Engineer: The target is 7,8-dihydroneopterin aldolase from Lactobacillaceae.

Target sequence: MKIKLNDMQFHSYIGFYPAEREVGQDITVNLTLTLPDRPLETYLSDDLTQTVNYGDVYDLVTAMATAKNEIKLIETLAAQMIQAIHQQFPNEIEQINVRIKKHNLPINGILDSAEIELVG

Starting minibinder: SLEEIRRRIEEQLKRLEKNVASFDKIASKLTDDPEEFYYVVFYMLRNVGYKILRSDLSEEEKQELLKRAEEIYEKLKSRLEAAQ

Predicted starting complex, target first:
């Protein structure tokens, strides 16, 4: 079973340059949680304990995406999200796919966005 | 959607305008590097301008948003010149 949190939008203070971190920028986070395969009957009980609460995952992602902690790289942010989610839901998630997109880059170039994808 | 595209562009312009209005405060946090702040905002603003031009927004909407972007740029340039 997969849980997907799509197009989570944040204003993030992540960036390589100190001025970039002061300005901040919009990021989009897409998250896919792959849970162990279970019989369909598992989910007929209408029981939150049989799944991962994606509201709790969203809150964790929000806290990390909006933190002012001088992180430079979106790769680092993605790795921290994967680590934190596994720590909060130990042995409940087989794989986490995180995609983070920066929408407004301070580079001498023309592109719509830069995106990284990290799996863990 | 066109509404979501316009909203994102407007939020980016609004945030860049606010940062330019706070130029001296932000530059003082960065100590001896007001040019880094200028270039960060300049490149971000230029990127927004290209997104406006490439969008499927109406020509009237594009002209309105590009005018706002130009006004922000002129303020940014004025602030850098005053700081030097």
């Amino acid at each position: 079973m997969k849980i997907k949190l799509n197009d989570m939008q944040f204003h993030s203070y992540i960036g390589f340059y100190p001025a970039e971190r002061e300005v901040g920028q919009d990021i989009t986070v897409n998250l896919t949680l792959t849970l162990p395969d279970r019989p369909l009957e598992t989910y007929l009980s209408d029981d939150l304990t049989q799944t991962v609460n994606y509201g709790d995952v969203y809150d964790l992602v929000t806290a990390m995406a909006t933190a002012k902690n001088e992180i430079k790289l979106i790769e680092t942010l993605a790795a921290q999200m994967i680590q934190a989610i596994h720590q909060q839901f130990p042995n409940e998630i087989e794989q986490i796919n995180v995609r983070i997109k920066k929408h407004n880059l301070p580079i001498n170039g023309i592109l719509d966005s830069a995106e990284i994808e990290l799996v863990g | 959607s066109l509404e979501e595209i316009r909203r994102r562009i407007e939020e980016q312009l609004k945030r860049l305008e606010k940062n330019v209005a706070s130029f001296d405060k932000i530059a003082s946090k960065l100590t001896d590097d007001p040019e880094e702040f200028y270039y960060v905002v300049f490149y971000m603003l230029r990127n927004v301008g290209y997104k406006i031009l490439r969008s499927d927004l109406s020509e009237e909407e594009k002209q309105e948003l590009l005018k706002r972007a130009e006004e922000i740029y002129e303020k940014l340039k004025s602030r850098l010149e005053a700081a030097q």

Analyst: Every structure and outcome here is a computed prediction, with no binding measurements behind it.

Engineer: The first design is Arg68→Gln, in the binder's third helix, where the arginine has no lasting contact with the target. What happens?

Analyst: Predicted binding is essentially unchanged. Glutamine also stays clear of the target, so this charge seems to matter little. The starting design remains the baseline.

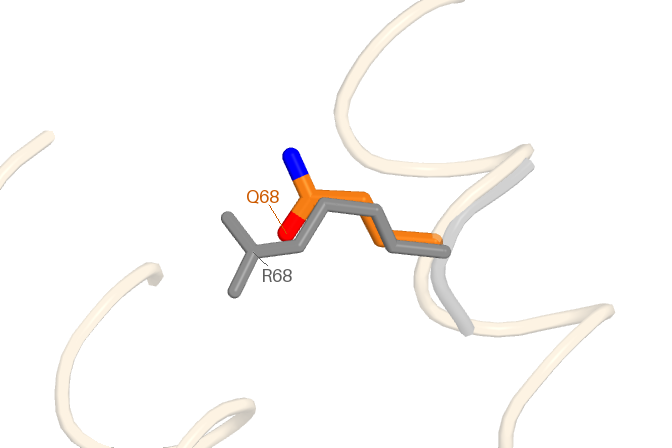
Binder change Arg68→Gln, with the old side chain gray and the new one orange; target residues, blue in close-ups, are too distant to appear. These views use one predicted model apiece and draw its polar contacts as dashes; the text counts only contacts that most of the models share.

Engineer: What about Leu16→Val in the first helix? The leucine grazes the target's Val23 and Asn104.

Analyst: That is computed to be unfavorable, and leucine stays. The binder has no reliable placement on the target. Valine is shorter and less suited to a helix, and either could matter.

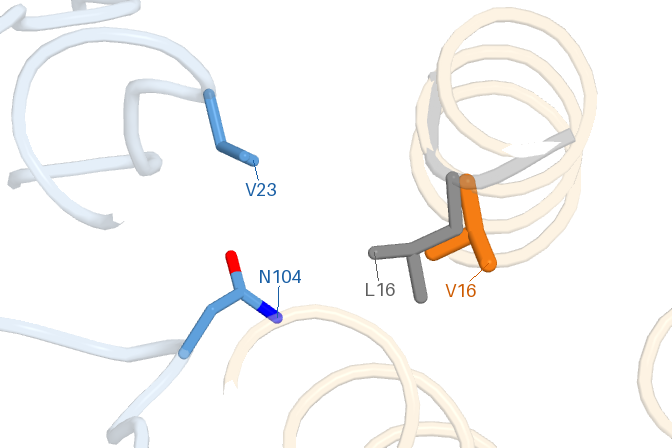
Leu16→Val beside the target's Val23 and Asn104.

Engineer: Suppose we pair Ser28→Ala in the first helix with Arg68→Lys. Neither original residue engages the target.

Analyst: The pair is computed to be neutral and is not kept. Both replacements are mild, and neither reaches the target.

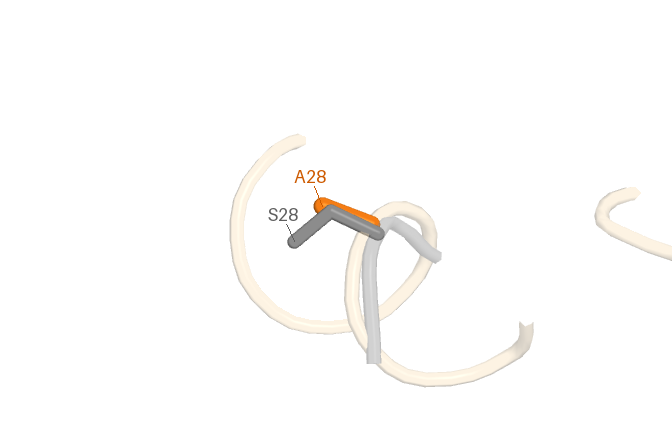
Ser28→Ala, with no target residue nearby.

Engineer: In the second helix, Phe37 rests against the target's Ala19 and Val23. How does Phe37→Trp fare?

Analyst: It is expected to be a stronger binder and becomes the baseline. Tryptophan touches only Ala19, but the binder's Gln12 gains hydrogen bonds to the target's Gly24 backbone and Asn104, and its Leu16 settles against Val23. The binder's Lys29 loses a salt bridge to the target's Glu22, and its Leu30 leaves Pro18 and Ala19. The larger ring may help by reseating the first helix.

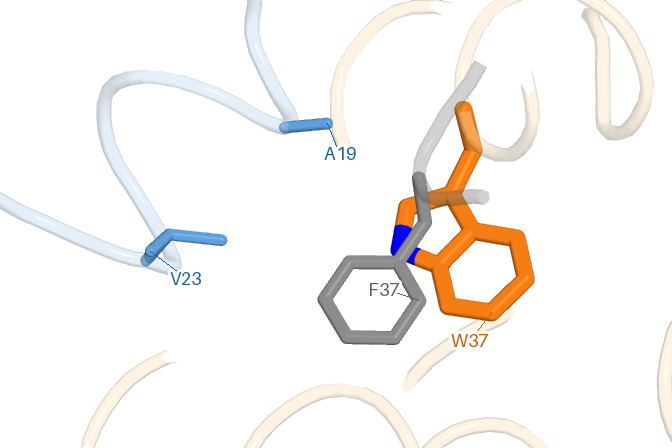
Phe37→Trp with the target's Ala19 and Val23.

Engineer: And Val40→Tyr, a turn further along? The valine nestles among the target's Tyr17, Ala19, Glu20 and Pro106.

Analyst: Predicted binding is much weaker, so valine stays. No dependable binding arrangement emerges, probably because a space that fits valine cannot hold an aromatic ring.

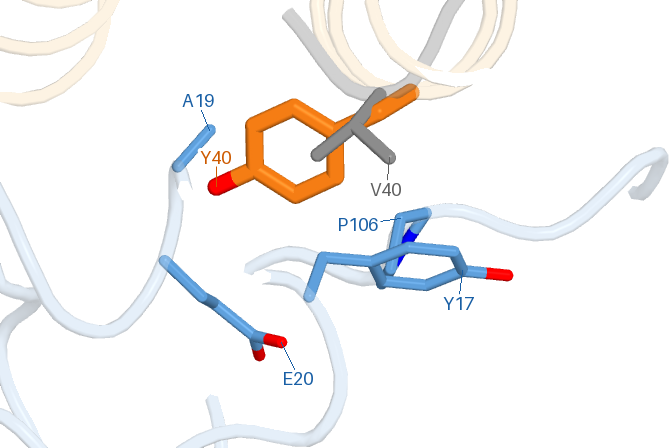
Val40→Tyr amid the target's Tyr17, Ala19, Glu20 and Pro106.

Engineer: What does Ser28→Asp do? That serine is still off the interface.

Analyst: The change is predicted to boost binding and joins the baseline. Aspartate is off the interface too, so the contacts offer no explanation.

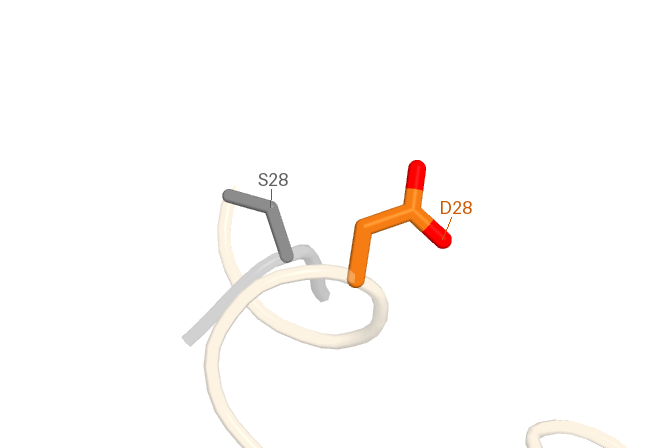
Ser28→Asp, with no target residue in range.

Engineer: Val48, in the second helix, just brushes the target's Asn104. What about Val48→Ala?

Analyst: This is expected to be a weaker binder and is dropped. Alanine still brushes Asn104, but other contacts shift. The binder's Arg7 loses a salt bridge to the target's Asp26, and its Gln12 leaves Gln25. Its Arg8 moves from the target's His103 to Gln9, while its Lys51 leans on His103. Valine may help position the binder's helices.

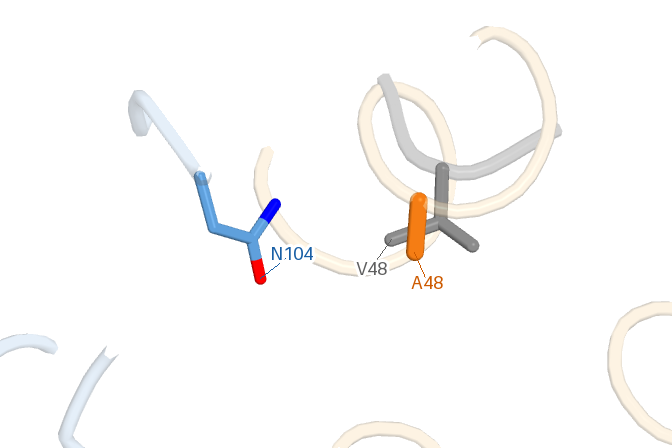
Val48→Ala near the target's Asn104.

Engineer: How about Lys75→Leu, in the third helix? The lysine has no regular partner on the target.

Analyst: It is computed to be favorable, and we carry it forward. Leucine has no target partner either, but the binder's Asn19 gains a hydrogen bond to the target's Glu22. Leucine might steady the helical bundle, an indirect effect.

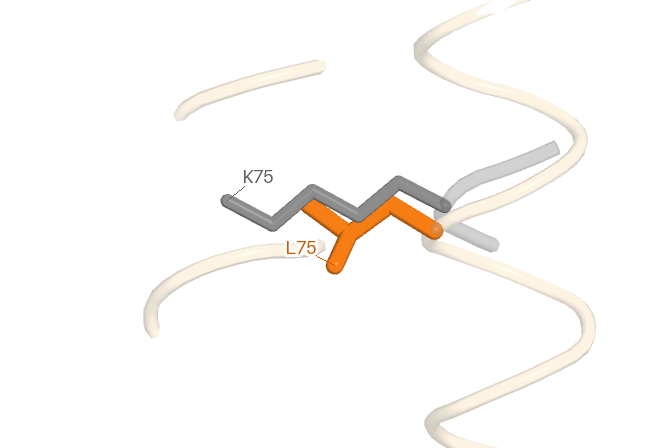
Lys75→Leu, with no target residue close by.

Engineer: Arg15, in the first helix, lies against the target's His11 and hydrogen-bonds to it. What happens with Arg15→Trp?

Analyst: It is predicted to diminish binding sharply, and arginine stays. The model cannot place the binder with confidence. A rigid ring probably cannot reproduce arginine's flexible reach and polar tip.

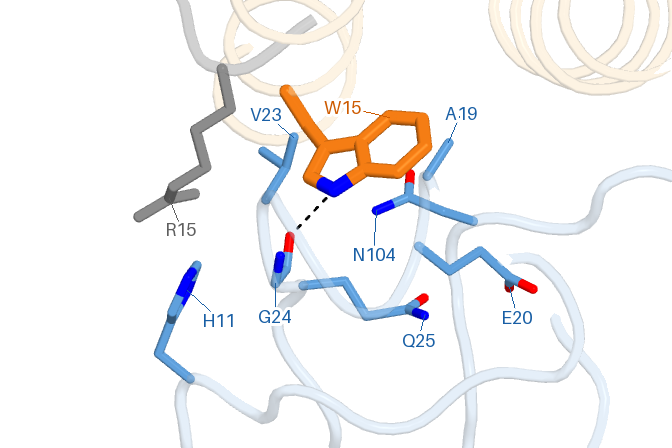
Arg15→Trp with the target's His11, Ala19, Glu20, Val23, Gly24, Gln25 and Asn104.

Engineer: And Gln12→Tyr? The glutamine hydrogen-bonds to the target's Gly24 backbone and Asn104.

Analyst: That is computed to be strongly unfavorable, so the baseline holds. Tyrosine keeps the Gly24 bond and presses against the target's His11, Val23, Gln25 and Asn104, but loses the hydrogen bond to Asn104. The binder's Met44 also parts from Asn104, and its Asn19 loses the Glu22 bond. New contacts from the binder's Arg15 to the target's Tyr13, and from its Lys51 to His103, do not compensate. The ring likely disrupts the polar network around Asn104.

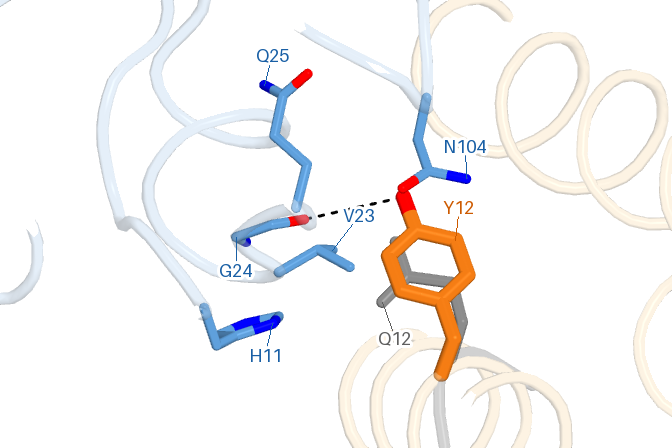
Gln12→Tyr with the target's His11, Val23, Gly24, Gln25 and Asn104.

Engineer: What if Arg15, the partner of the target's His11, takes a smaller polar side chain, Arg15→Gln?

Analyst: Predicted binding is far weaker, and we keep arginine. Glutamine lies against the target's Val23 instead of His11, although the binder's Asn47 gains contacts with the target's His103 backbone and Asn104. With both tryptophan and glutamine faring poorly, the site seems to need arginine's reach, its charge, or both.

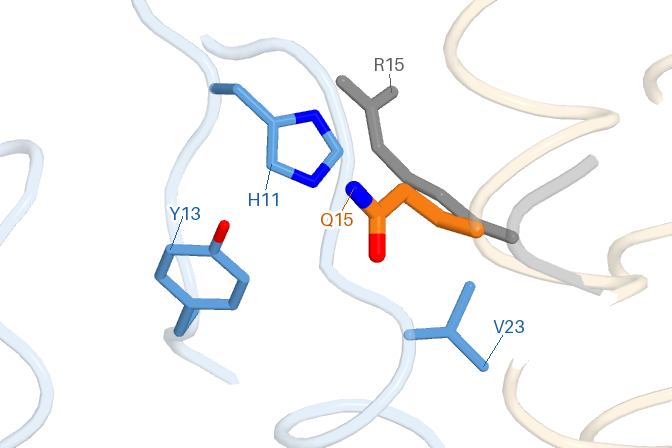
Arg15→Gln with the target's His11, Tyr13 and Val23.

Engineer: How does Arg68→Gln behave on the current baseline? The arginine still sits apart from the target.

Analyst: Again it is predicted to leave binding about the same, and it is not adopted. Glutamine meets no target residue, and an added contact between the binder's Lys51 and the target's His103 brings no evident benefit.

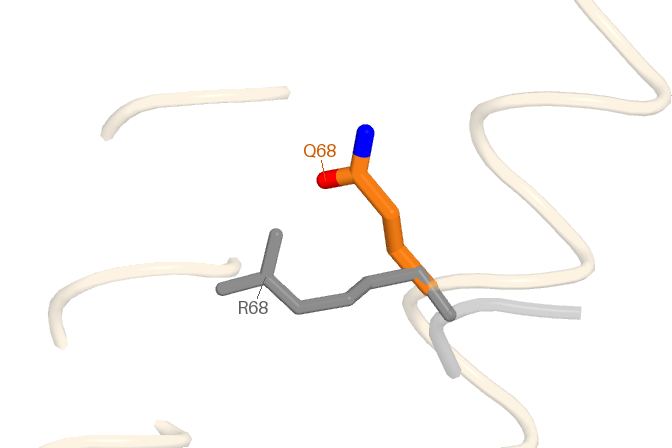
Arg68→Gln, with no target residue within drawing distance.

Engineer: Take Asp33→Glu with Lys51→His. Asp33 is in a loop, clear of the target. Lys51, in the second helix, hydrogen-bonds to the backbone of the target's His103 and Asp112 and forms a salt bridge with Asp112.

Analyst: This design is expected to be a stronger binder, and both changes enter the baseline. Glu33 stays clear of the target. His51 preserves the backbone bonds and rests against Asp112, while the binder's Asn47 gains a bond to the target's Leu105 backbone. The salt bridge thus looks dispensable, but neither change can be credited alone.

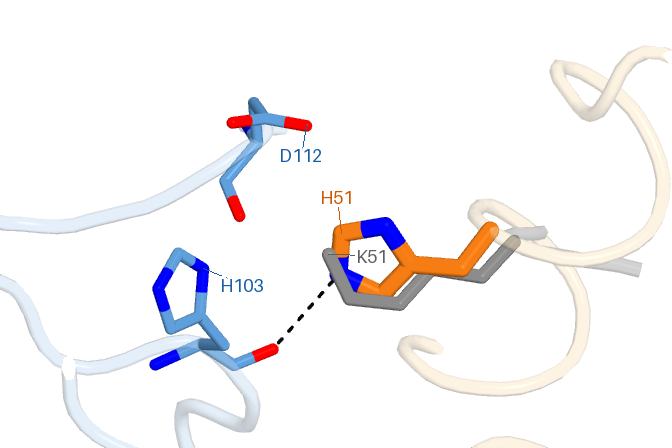
Lys51→His with the target's His103 and Asp112.

Engineer: What about Leu65→Gln, in the third helix? The leucine makes no sustained contact with the target.

Analyst: It is predicted to diminish binding greatly, so leucine stays. Glutamine makes none either. The binder's Glu4, Arg7 and Arg8 pick up the target's Gln9, Asp26 and His103, respectively, while its Asn19 loses the Glu22 bond. Leucine may belong to the binder's hydrophobic core, where a polar group would disturb the helices.

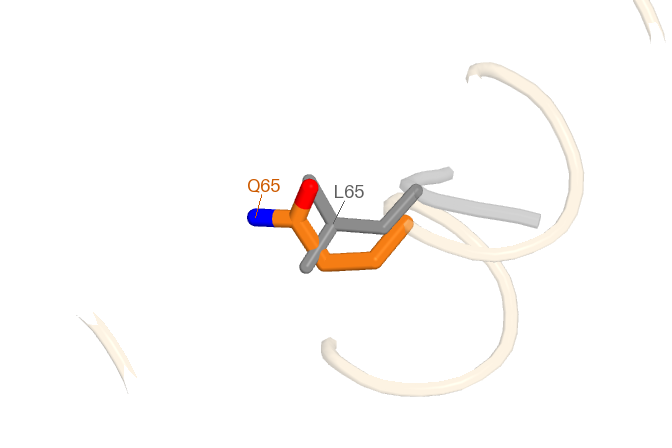
Leu65→Gln, with no target residue nearby.

Engineer: Glu61 is in the same helix and also off the interface. What does Glu61→Ile do?

Analyst: Predicted binding is weaker, and the change is set aside. Isoleucine does not engage the target, so the contacts leave this unexplained. Glutamate may simply suit the binder's surface better.

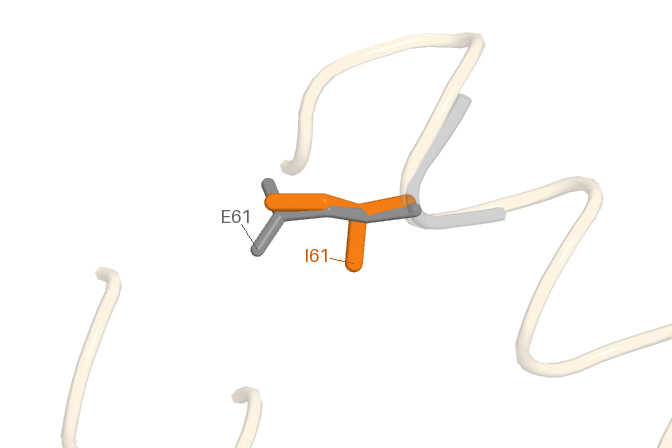
Glu61→Ile, with no target residue in range.

Engineer: And Leu65→Gln together with Arg68→Gln, where neither original residue holds the target?

Analyst: The combination is computed to be unfavorable and is not kept. Neither glutamine engages the target. Losing Leu65 is the likelier cause, since that change is costly alone, while Arg68→Gln is neutral on earlier baselines.

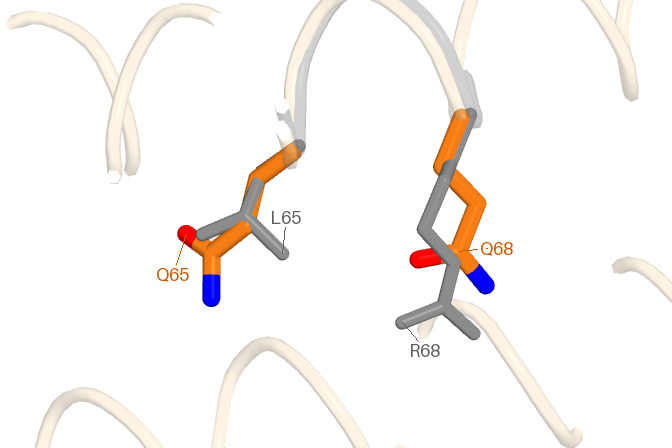
Leu65→Gln and Arg68→Gln, with no target residue close by.

Engineer: Now pair Val48→Lys with Leu65→Gln. The valine lightly touches the target's Asn104, and the leucine lies off the interface.

Analyst: That is expected to be a much weaker binder, so the baseline stands. Lys48 forms a salt bridge with the target's Asp26 and lies against Asn104, Gln65 reaches Asp26, and the binder's Trp37 meets the target's Ala19. However, the binder's Gln12 loses its bond to Asn104, and its Asn19 and Ile26 leave the target's Glu22. The binder appears to shift. Leu65→Gln is very costly alone, so lysine's share is unclear.

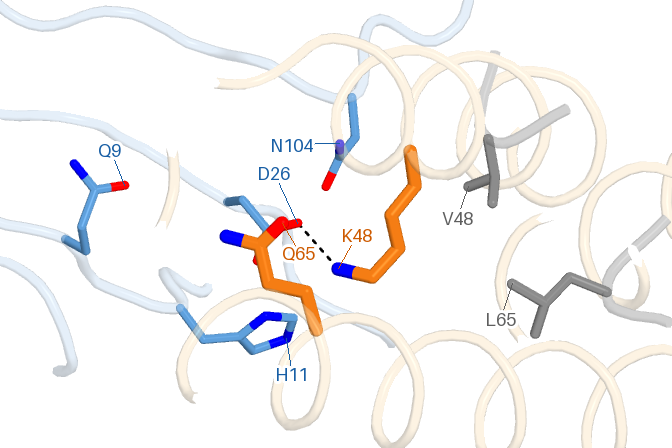
Val48→Lys and Leu65→Gln with the target's Gln9, His11, Asp26 and Asn104.

Engineer: What about Ile9→Thr in the first helix with Ser55→Thr in a loop? Neither original residue has a steady partner on the target.

Analyst: Together they are predicted to diminish binding, and both are dropped. Neither threonine engages the target. The binder's Asn47 trades its bonds to the target's Asn104 and Leu111 backbone for one to the Ile107 backbone. Its Asn19 loses the Glu22 bond, while its Trp37 meets the target's Ala19 and Glu22. Replacing isoleucine could loosen the binder's core, but the two effects cannot be separated.

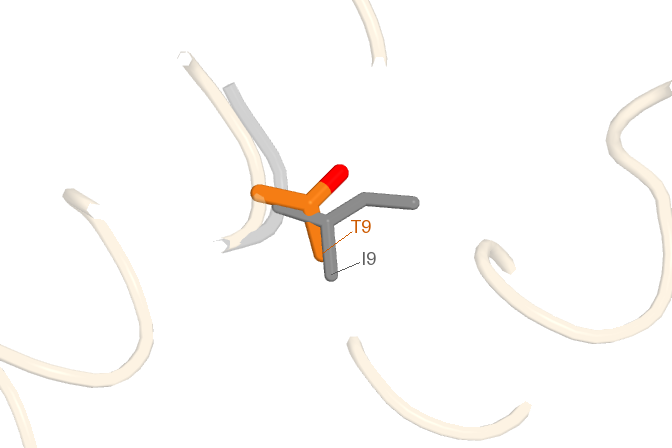
Ile9→Thr, with no target residue near enough to show.

Engineer: Which design comes out best overall?

Analyst: The one carrying Ser28→Asp, Asp33→Glu, Phe37→Trp, Lys51→His and Lys75→Leu. Its interface is modelled confidently, and its predicted binding is far stronger than the starting design's.

Final sequence: SLEEIRRRIEEQLKRLEKNVASFDKIADKLTDEPEEWYYVVFYMLRNVGYHILRSDLSEEEKQELLKRAEEIYELLKSRLEAAQ

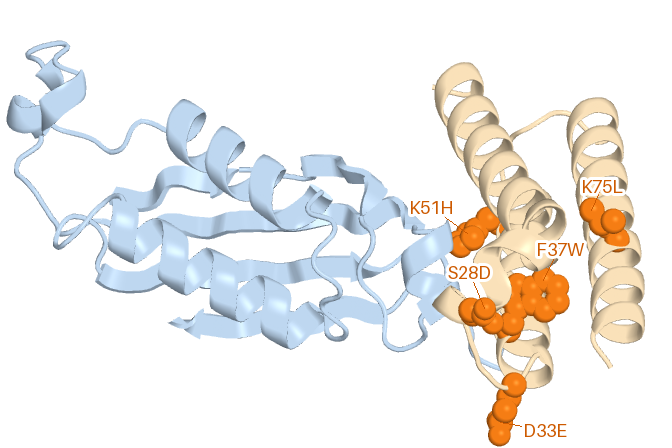
The whole final complex, with the target pale blue, the binder pale orange and side chains that differ from the start as orange spheres.

Engineer: So what does this target want from a binder?

Analyst: On the binder's first helix, the predictions favor arginine at 15 for the target's His11, glutamine at 12 for its Gly24 backbone and Asn104, and leucine at 16 against its Val23. On the second, they favor a compact valine at 40 beside the target's Tyr17 and Pro106, and a hydrogen-bonding residue such as histidine at 51 for its His103 and Asp112 backbone. The binder's Tyr43, Met44, Arg46, Asn47 and Tyr50 line the target's loop from Asn104 to Asp112 with nonpolar contacts and hydrogen bonds, though none is varied here.

The predictions also favor Trp37, Asp28 and Leu75, apparently indirectly, since none holds the target steadily in the final complex. They argue against the bulky rings tried at binder positions 12, 15 and 40, shorter side chains at 15, 16 and 48, isoleucine at 61, and a polar replacement for Leu65, even where these create new contacts.